# Minibinder mutations against a Calliphoridae Sen15 domain protein

The target was the tRNA-splicing endonuclease subunit Sen15 domain-containing protein from Calliphoridae.

Target sequence: MKFLTVIDDFKKLGCNQQAQCAVACRIYLDLILDKKYSSVDKCYDNSLQLLFFKAENIEKKKFIILPSLIVQELDLDIVNKLKRKELNDGSFLLALCDTSSNILYYRLFED

Starting minibinder: MRLMIELEASSNITNEDEVLAAMRRILRQLLESLSPVDVEVDVKGFPPSMRERVREVVEEVLREVRRRRRRRR

Predicted complex (target, then binder):
């Protein structure tokens, strides 16, 4: 899967922020190619201006995944709004990417 | 209730110091905003060379949160 094809998909969804598209693309490819997720659906919430993923891993567990730049300040109000809107019976995953394409995943759940 | 955080990294880490600093910052932000009564952090997917450093960062942040927390309210 090519980087530019994935970027174009994000633009077709309505996201025109180049940095957001690039970060989301790097994380998308890591989820598919390295983490071997069985499905990763690309989504854009126009009111929140957020790219996010609805995904299932190989074990059929459901995730809402929010990609972001690691250096940017985390806006937890926006994160909570997305969670309330989209998260039903799965887990929420924060995926933070730096400029060297290192990615940290934070899976948040209550036991 | 209890907050569970699982930490995982991409398979290729190129700048350990920057990744650890970012991890510390984000973990602090999450714990301060969510203010959990109890928290457990599970670490996986880091290179063996980073595992102890990652644990040290996690433990430092958790100790910091415990010092600031008020248990009786």
């Amino acid at each position: 899967m090519k980087f530019l094809t994935v970027i174009d998909d994000f633009k077709k969804l309505g996201c025109n922020q180049q940095a957001q598209c690039a970060v989301a693309c790097r994380i998308y490819l890591d989820l598919i190619l390295d983490k071997k997720y069985s499905s990763v659906d690309k989504c854009y919430d126009n009111s929140l201006q957020l790219l996010f993923f609805k995904a299932e891993n190989i074990e059929k567990k459901k995730f809402i995944i929010l990609p972001s730049l690691i250096v940017q300040e985390l806006d937890l109000d926006i994160v909570n709004k997305l969670k309330r809107k989209e998260l039903n019976d799965g887990s929420f995953l924060l995926a933070l990417c730096d400029t060297s394409s290192n990615i940290l995943y934070y899976r948040l759940f209550e036991d | 209730m209890r907050l569970m955080i699982e930490l995982e990294a991409s398979s290729n880490i190129t700048n350990e110091d920057e990744v650890l600093a970012a991890m510390r910052r984000i973990l602090r932000q999450l714990l301060e905003s969510l203010s959990p009564v109890d928290v457990e952090v599970d670490v996986k997917g880091f290179p063996p060379s980073m595992r102890e450093r990652v644990r040290e960062v996690v433990e430092e942040v958790l100790r910091e949160v415990r010092r600031r927390r008020r248990r009786r309210r």

All structures were computer models, and the effects on binding were predicted from them rather than measured.

## The first strand, its loop and the first helix

Where M1K and L30W were made, the binder's predicted affinity slipped. Position 1 had no steady contact either way. In the helix, tryptophan kept the leucine's contacts with target L74, Y106 and L108 and reached L94, but binder I13, V19 and S33 lost packing contacts. The larger ring may have shifted the helix, though it was not tested alone.

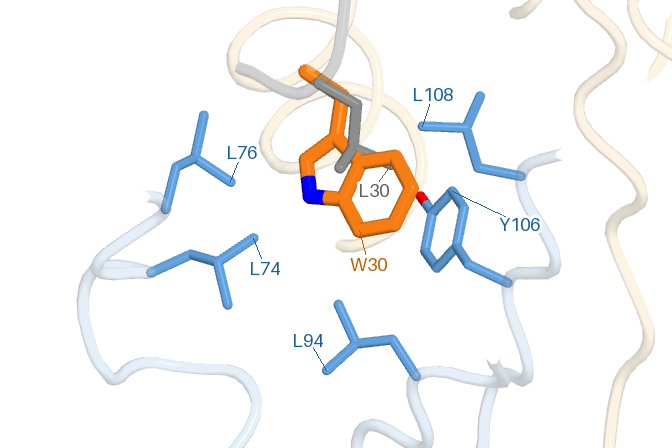
L30W beside target L74, L76, L94, Y106 and L108, with the old side chain gray, the new one orange and the target's residues blue. Only one of the repeated predictions is pictured each time, with dashes for its possible hydrogen bonds; some don't hold up in repeat predictions, and the text doesn't count them.

Under I5L and A9E, interaction with the target was predicted to be strongly disfavoured. Binder I5 had rested on target L108, and the backbone of A9 had hydrogen-bonded to target K35. The variant could not be placed reliably, leaving the cause open.

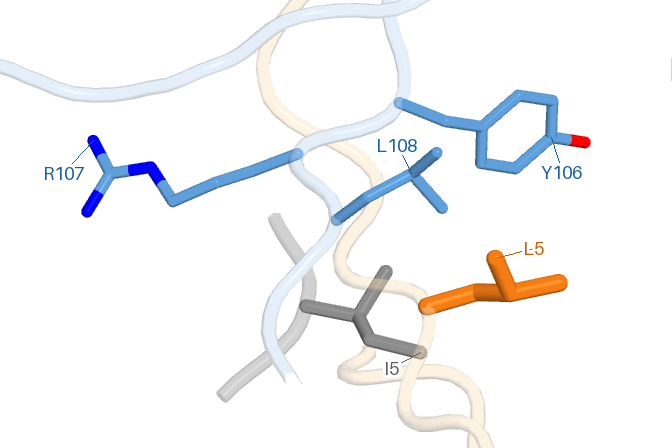
I5L beside target Y106, R107 and L108.

The binder with I13L was expected to bind more avidly than the running best, and replaced it. Both side chains lay against target N102 from the loop after the strand. An unfavourable approach of binder E18 to target D98 disappeared, but the contacts offered little further explanation.

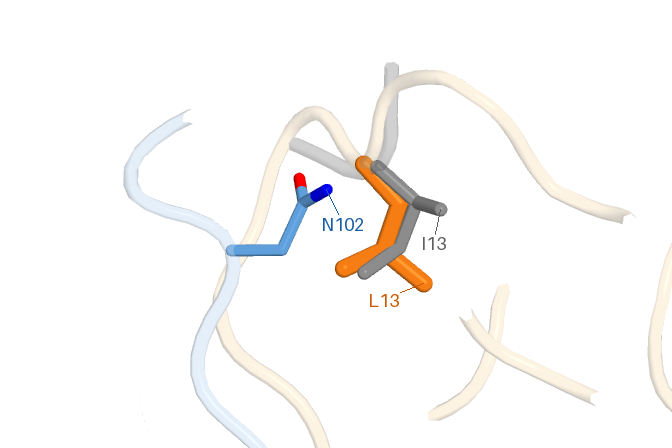
I13L beside target N102.

With L3G, V19E, M23I and Q29H, the predicted interface was far worse than that of the running best, and no dependable pose emerged. Binder V19 and M23 had packed on target N102 and L104, respectively, while L3 and Q29 only grazed the target. A charge at a packed position or a flexible glycine in the strand could each have been costly.

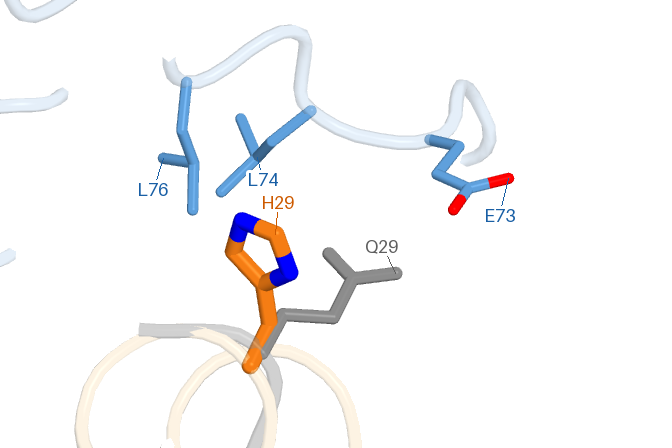
Q29H beside target E73, L74 and L76, with the variant laid onto the earlier design's pose.

The L27P variant was predicted to be a much weaker binder. This helix position hardly met target Y106 before or after, yet binder M23 and L30 both lost contacts with that tyrosine. Proline cannot donate a backbone hydrogen bond, so it probably distorted the helix.

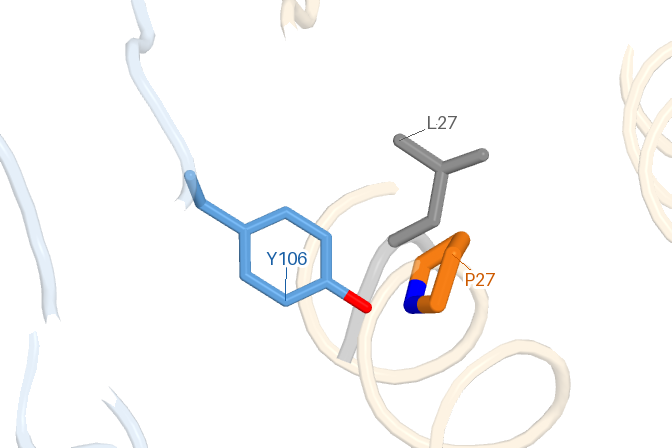
L27P beside target Y106.

Predicted binding under I5E, E8F, S10V and L30W was severely impaired, with no trustworthy pose. The mutations put a charge where binder I5 had met target Y106 and L108, and removed the side chains that bonded to target K35 and I103. They also enlarged L30 again, and none could be singled out.

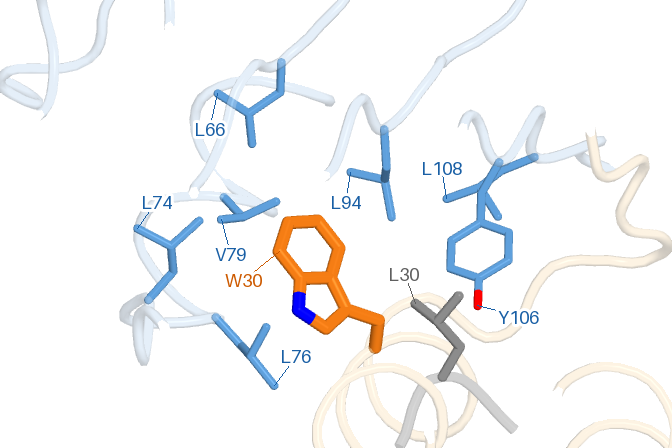
L30W beside target L66, L74, L76, V79, L94, Y106 and L108.

## The strand pairing and its surroundings

Where E8F, S10Y, S11K and I26F were made, predicted affinity fell steeply. Binder F8 kept its backbone pairing with target Y105 but traded the K35 salt bridge for packing on L93 and Y105. Binder Y10 lost the serine's bonds to target I103 and lay against D30 and D34, while K11 lost the hydrogen bond to D34. Binder F26 kept the isoleucine's partners, so the damage plausibly lay around the end of the strand.

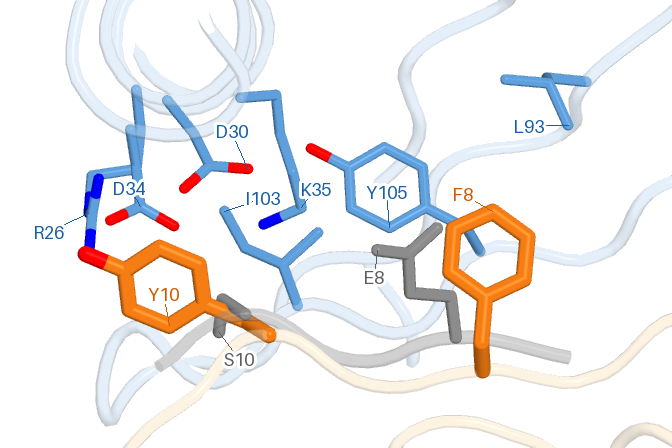
S10Y and E8F beside target R26, D30, D34, K35, L93, I103 and Y105.

Under L3I and E8N, the predicted interaction was essentially unaffected, and the running best stayed. Position 3 remained at the fringe, near target F109. Binder N8 gave up the salt bridge to target K35 but packed on Y105 and kept its backbone pairing there, suggesting that the bridge was dispensable.

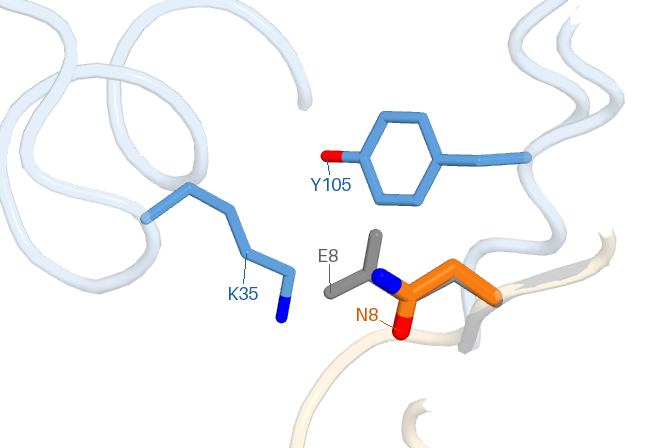
E8N beside target K35 and Y105.

The binder with A9V and M23Q was expected to bind less avidly than the running best. Binder V9 kept its backbone bond to target K35 and gained contact with L104, but binder F46 and the new Q23, now against target Y106, no longer packed on L104. Disturbed nonpolar packing around that leucine may have been the cost.

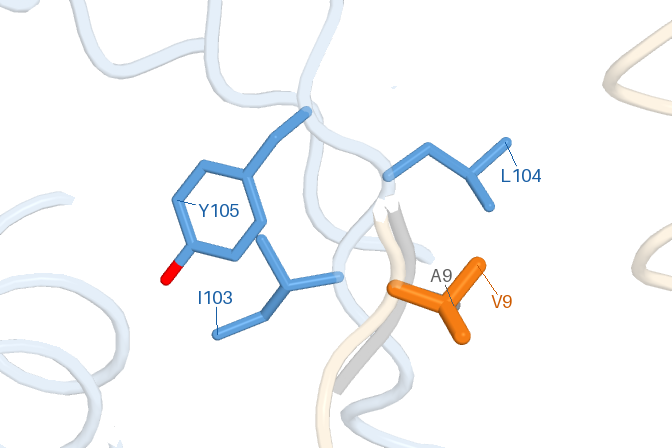
A9V beside target I103, L104 and Y105.

With L3I alone, the modelled interface was worse than that of the running best. Either side chain only brushed target F109, although binder M4 and L30 lost contact with target D111 and L108, respectively. The effect seemed indirect, and hinted that E8N had offset it earlier.

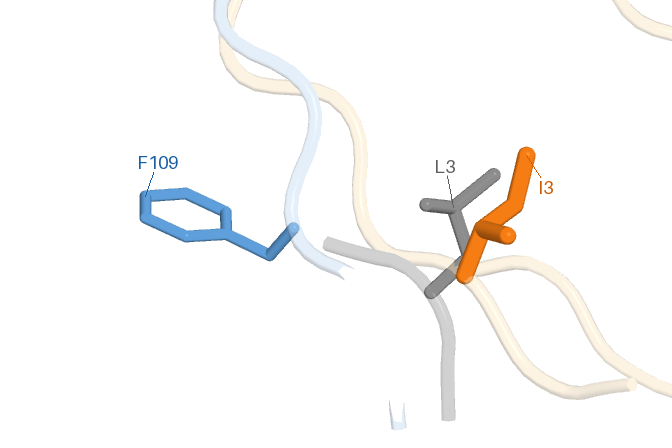
L3I beside target F109.

The E6Q variant was predicted to be a weaker binder. Glutamine kept the backbone pairing with target R107 and the contact with F109, but lost the salt bridge and packing with R107. Since the two side chains are similar in size, the negative charge was probably what mattered.

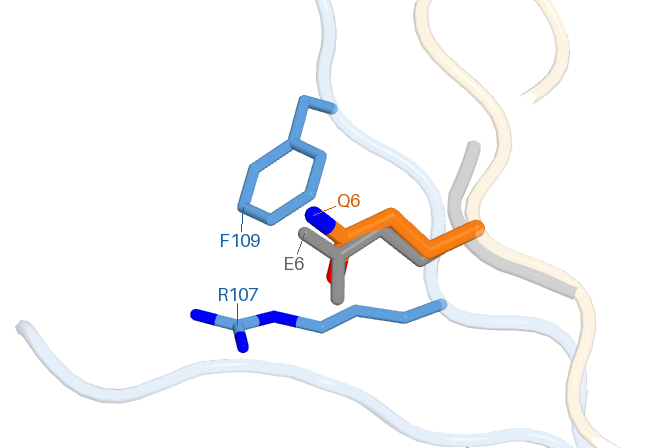
E6Q beside target R107 and F109.

Predicted binding under L7A and S10E was greatly impaired. Binder A7 still touched target Y106, but E10 lost the serine's bonds to target I103 and sat near the acidic D30 and D34. Repulsion plausibly contributed, and the pairing of binder R2 with target D111 at the strand's other end also disappeared.

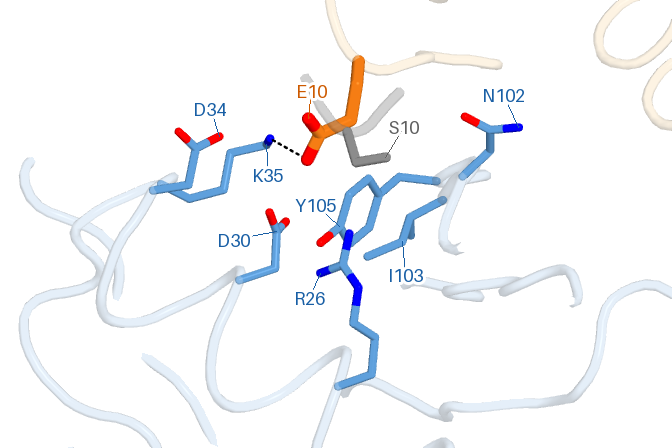
S10E beside target R26, D30, D34, K35, N102, I103 and Y105.

## Where strand and helix meet the target's sheet

Where E6D, L7A, L13I and F46T were made, predicted affinity dropped sharply, and the binder's position became uncertain. Aspartate may have been too short to reach target R107 well. The smaller residues at binder positions 7 and 46 also offered less surface to target Y106 and L104, and position 13 lost its earlier improvement.

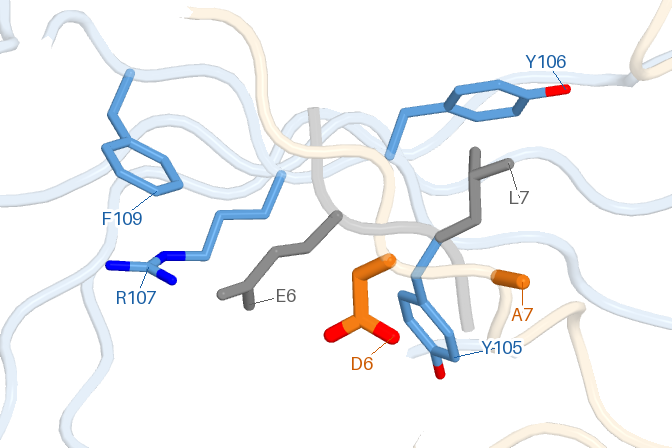
E6D and L7A beside target Y105, Y106, R107 and F109, with the variant laid onto the earlier design's pose.

Under L7Q, L13K, I26V and L30N, the predicted interaction was heavily disfavoured, without a reliable pose. Binder L7, I26 and L30 had together covered target L74, L96, Y106 and L108, with L13 against N102. Placing two polar amides on that largely nonpolar patch was a plausible cause.

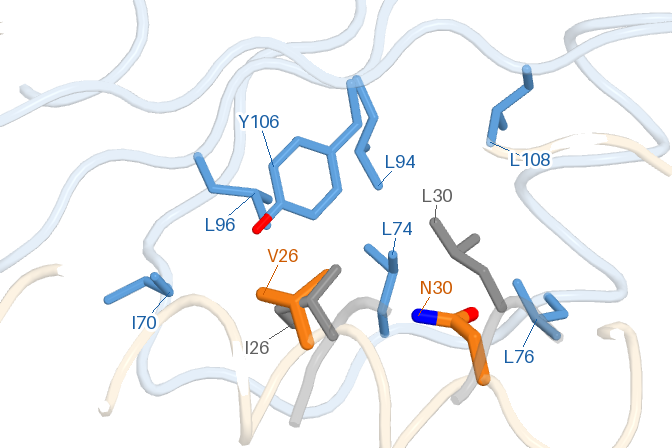
I26V and L30N beside target I70, L74, L76, L94, L96, Y106 and L108.

The binder with I5M, E6D, L13E and L30Y was expected to bind far less avidly than the running best. It altered both binder residues packing on target L108, shortened the partner of R107 and put a charge beside N102. No convincing pose remained to separate these effects.

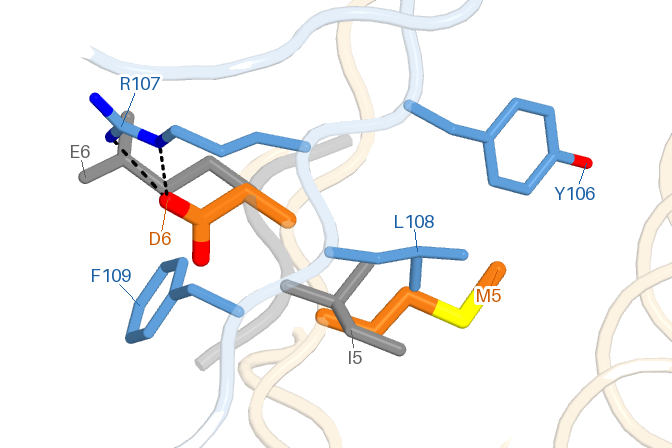
E6D and I5M beside target Y106, R107, L108 and F109.

## The strand's start and the helix flank

With M4R and A22S, the predicted interface was better, and this became the running best. Binder R4 kept its pairing and packing with target F109 but no longer packed on D111, while S22 lay on target I70 as alanine had. Arginine may have suited the nearby acidic E110 and D111, though it formed no salt bridge. Binder Q29 gained a hydrogen bond to the backbone of target L74, but others were lost, so the contacts did not clearly explain the gain.

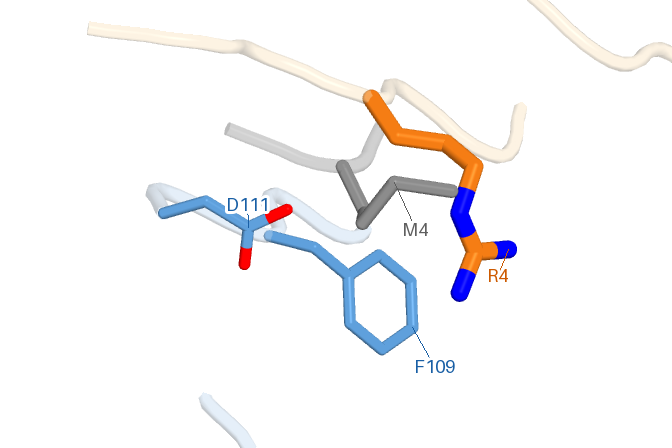
M4R beside target F109 and D111.

The L7I, R25K, I26T and Q29E variant was predicted to be a stronger binder, and all four mutations were carried forward. Binder I7 still packed on target L104 and Y106, and T26 on L96 and Y106. Binder K25 bonded to the backbone of target I70 instead of V71 and Q72, while E29 largely withdrew from E73 and L74. Binder L30 and L34 gained packing on target L74 and L76, respectively, so the helix may have settled more snugly, though no single mutation could be credited.

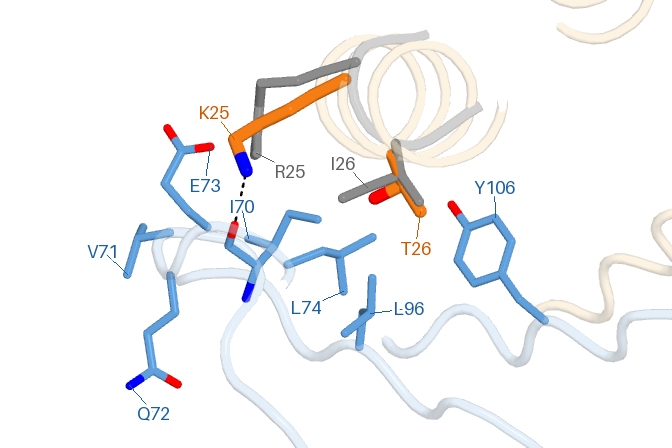
I26T and R25K beside target I70, V71, Q72, E73, L74, L96 and Y106.

Predicted binding under R2N, L3F, N12S and L13E was badly impaired. Binder N2 lost the salt bridge to target D111, E13 scarcely reached N102, and binder S10 and T14 lost hydrogen bonds to target I103 and N102. New contacts from binder F3 to target E110 and binder S12 to target R26 apparently could not compensate.

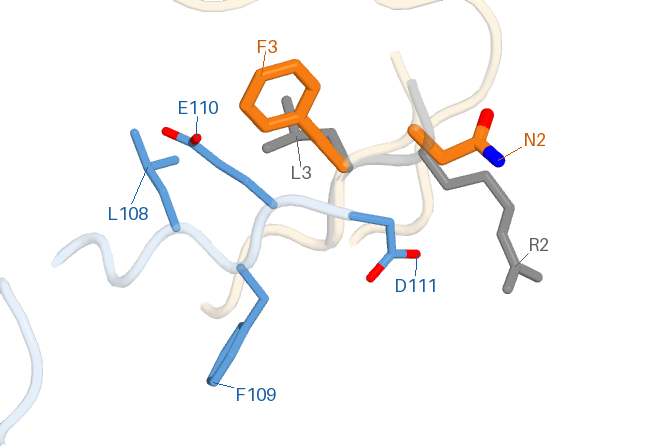
R2N and L3F beside target L108, F109, E110 and D111.

## The whole interface

The best design overall carried M4R, L7I, I13L, A22S, R25K, I26T and Q29E. It was predicted to bind far better than the start, with a confidently modelled interface.

Final sequence: MRLRIEIEASSNLTNEDEVLASMRKTLRELLESLSPVDVEVDVKGFPPSMRERVREVVEEVLREVRRRRRRRR

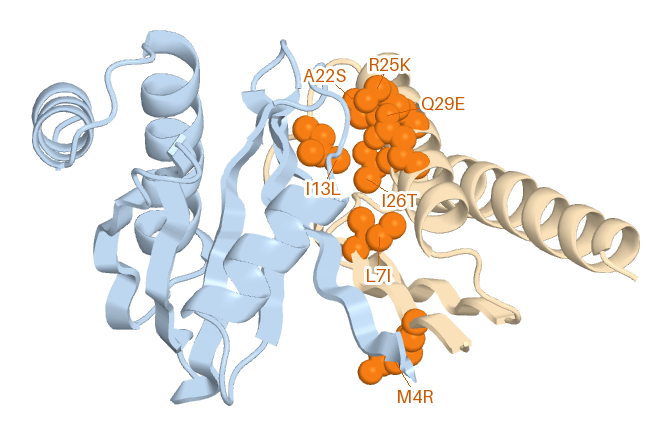
The final complex, with the target pale blue, the binder pale orange and the side chains that differ from the start as orange spheres.

The predictions favoured a binder strand whose positions 2, 4, 6, 8 and 10 paired backbone to backbone with target D111, F109, R107, Y105 and I103. Glutamate at binder position 6, opposite target R107, had the clearest side-chain support. Arginine at 2 supplied another salt bridge, whereas the one from position 8 appeared optional. In the binder's loop, the preferred residues were a small serine at 10 and leucine at 13.

The favoured designs covered target L74, L76, L104, Y106 and L108 with nonpolar side chains at binder positions 5, 7, 19, 23, 30, 34 and 46. Small polar residues were accommodated at 22 and 26.

The predictions argued against proline within the helix and against neutralising binder E6. On the less certain evidence of combined mutations, they also disfavoured bulky or acidic residues at 10 near target D30 and D34, aromatic residues at 30, and charged or amide side chains at the nonpolar packing positions.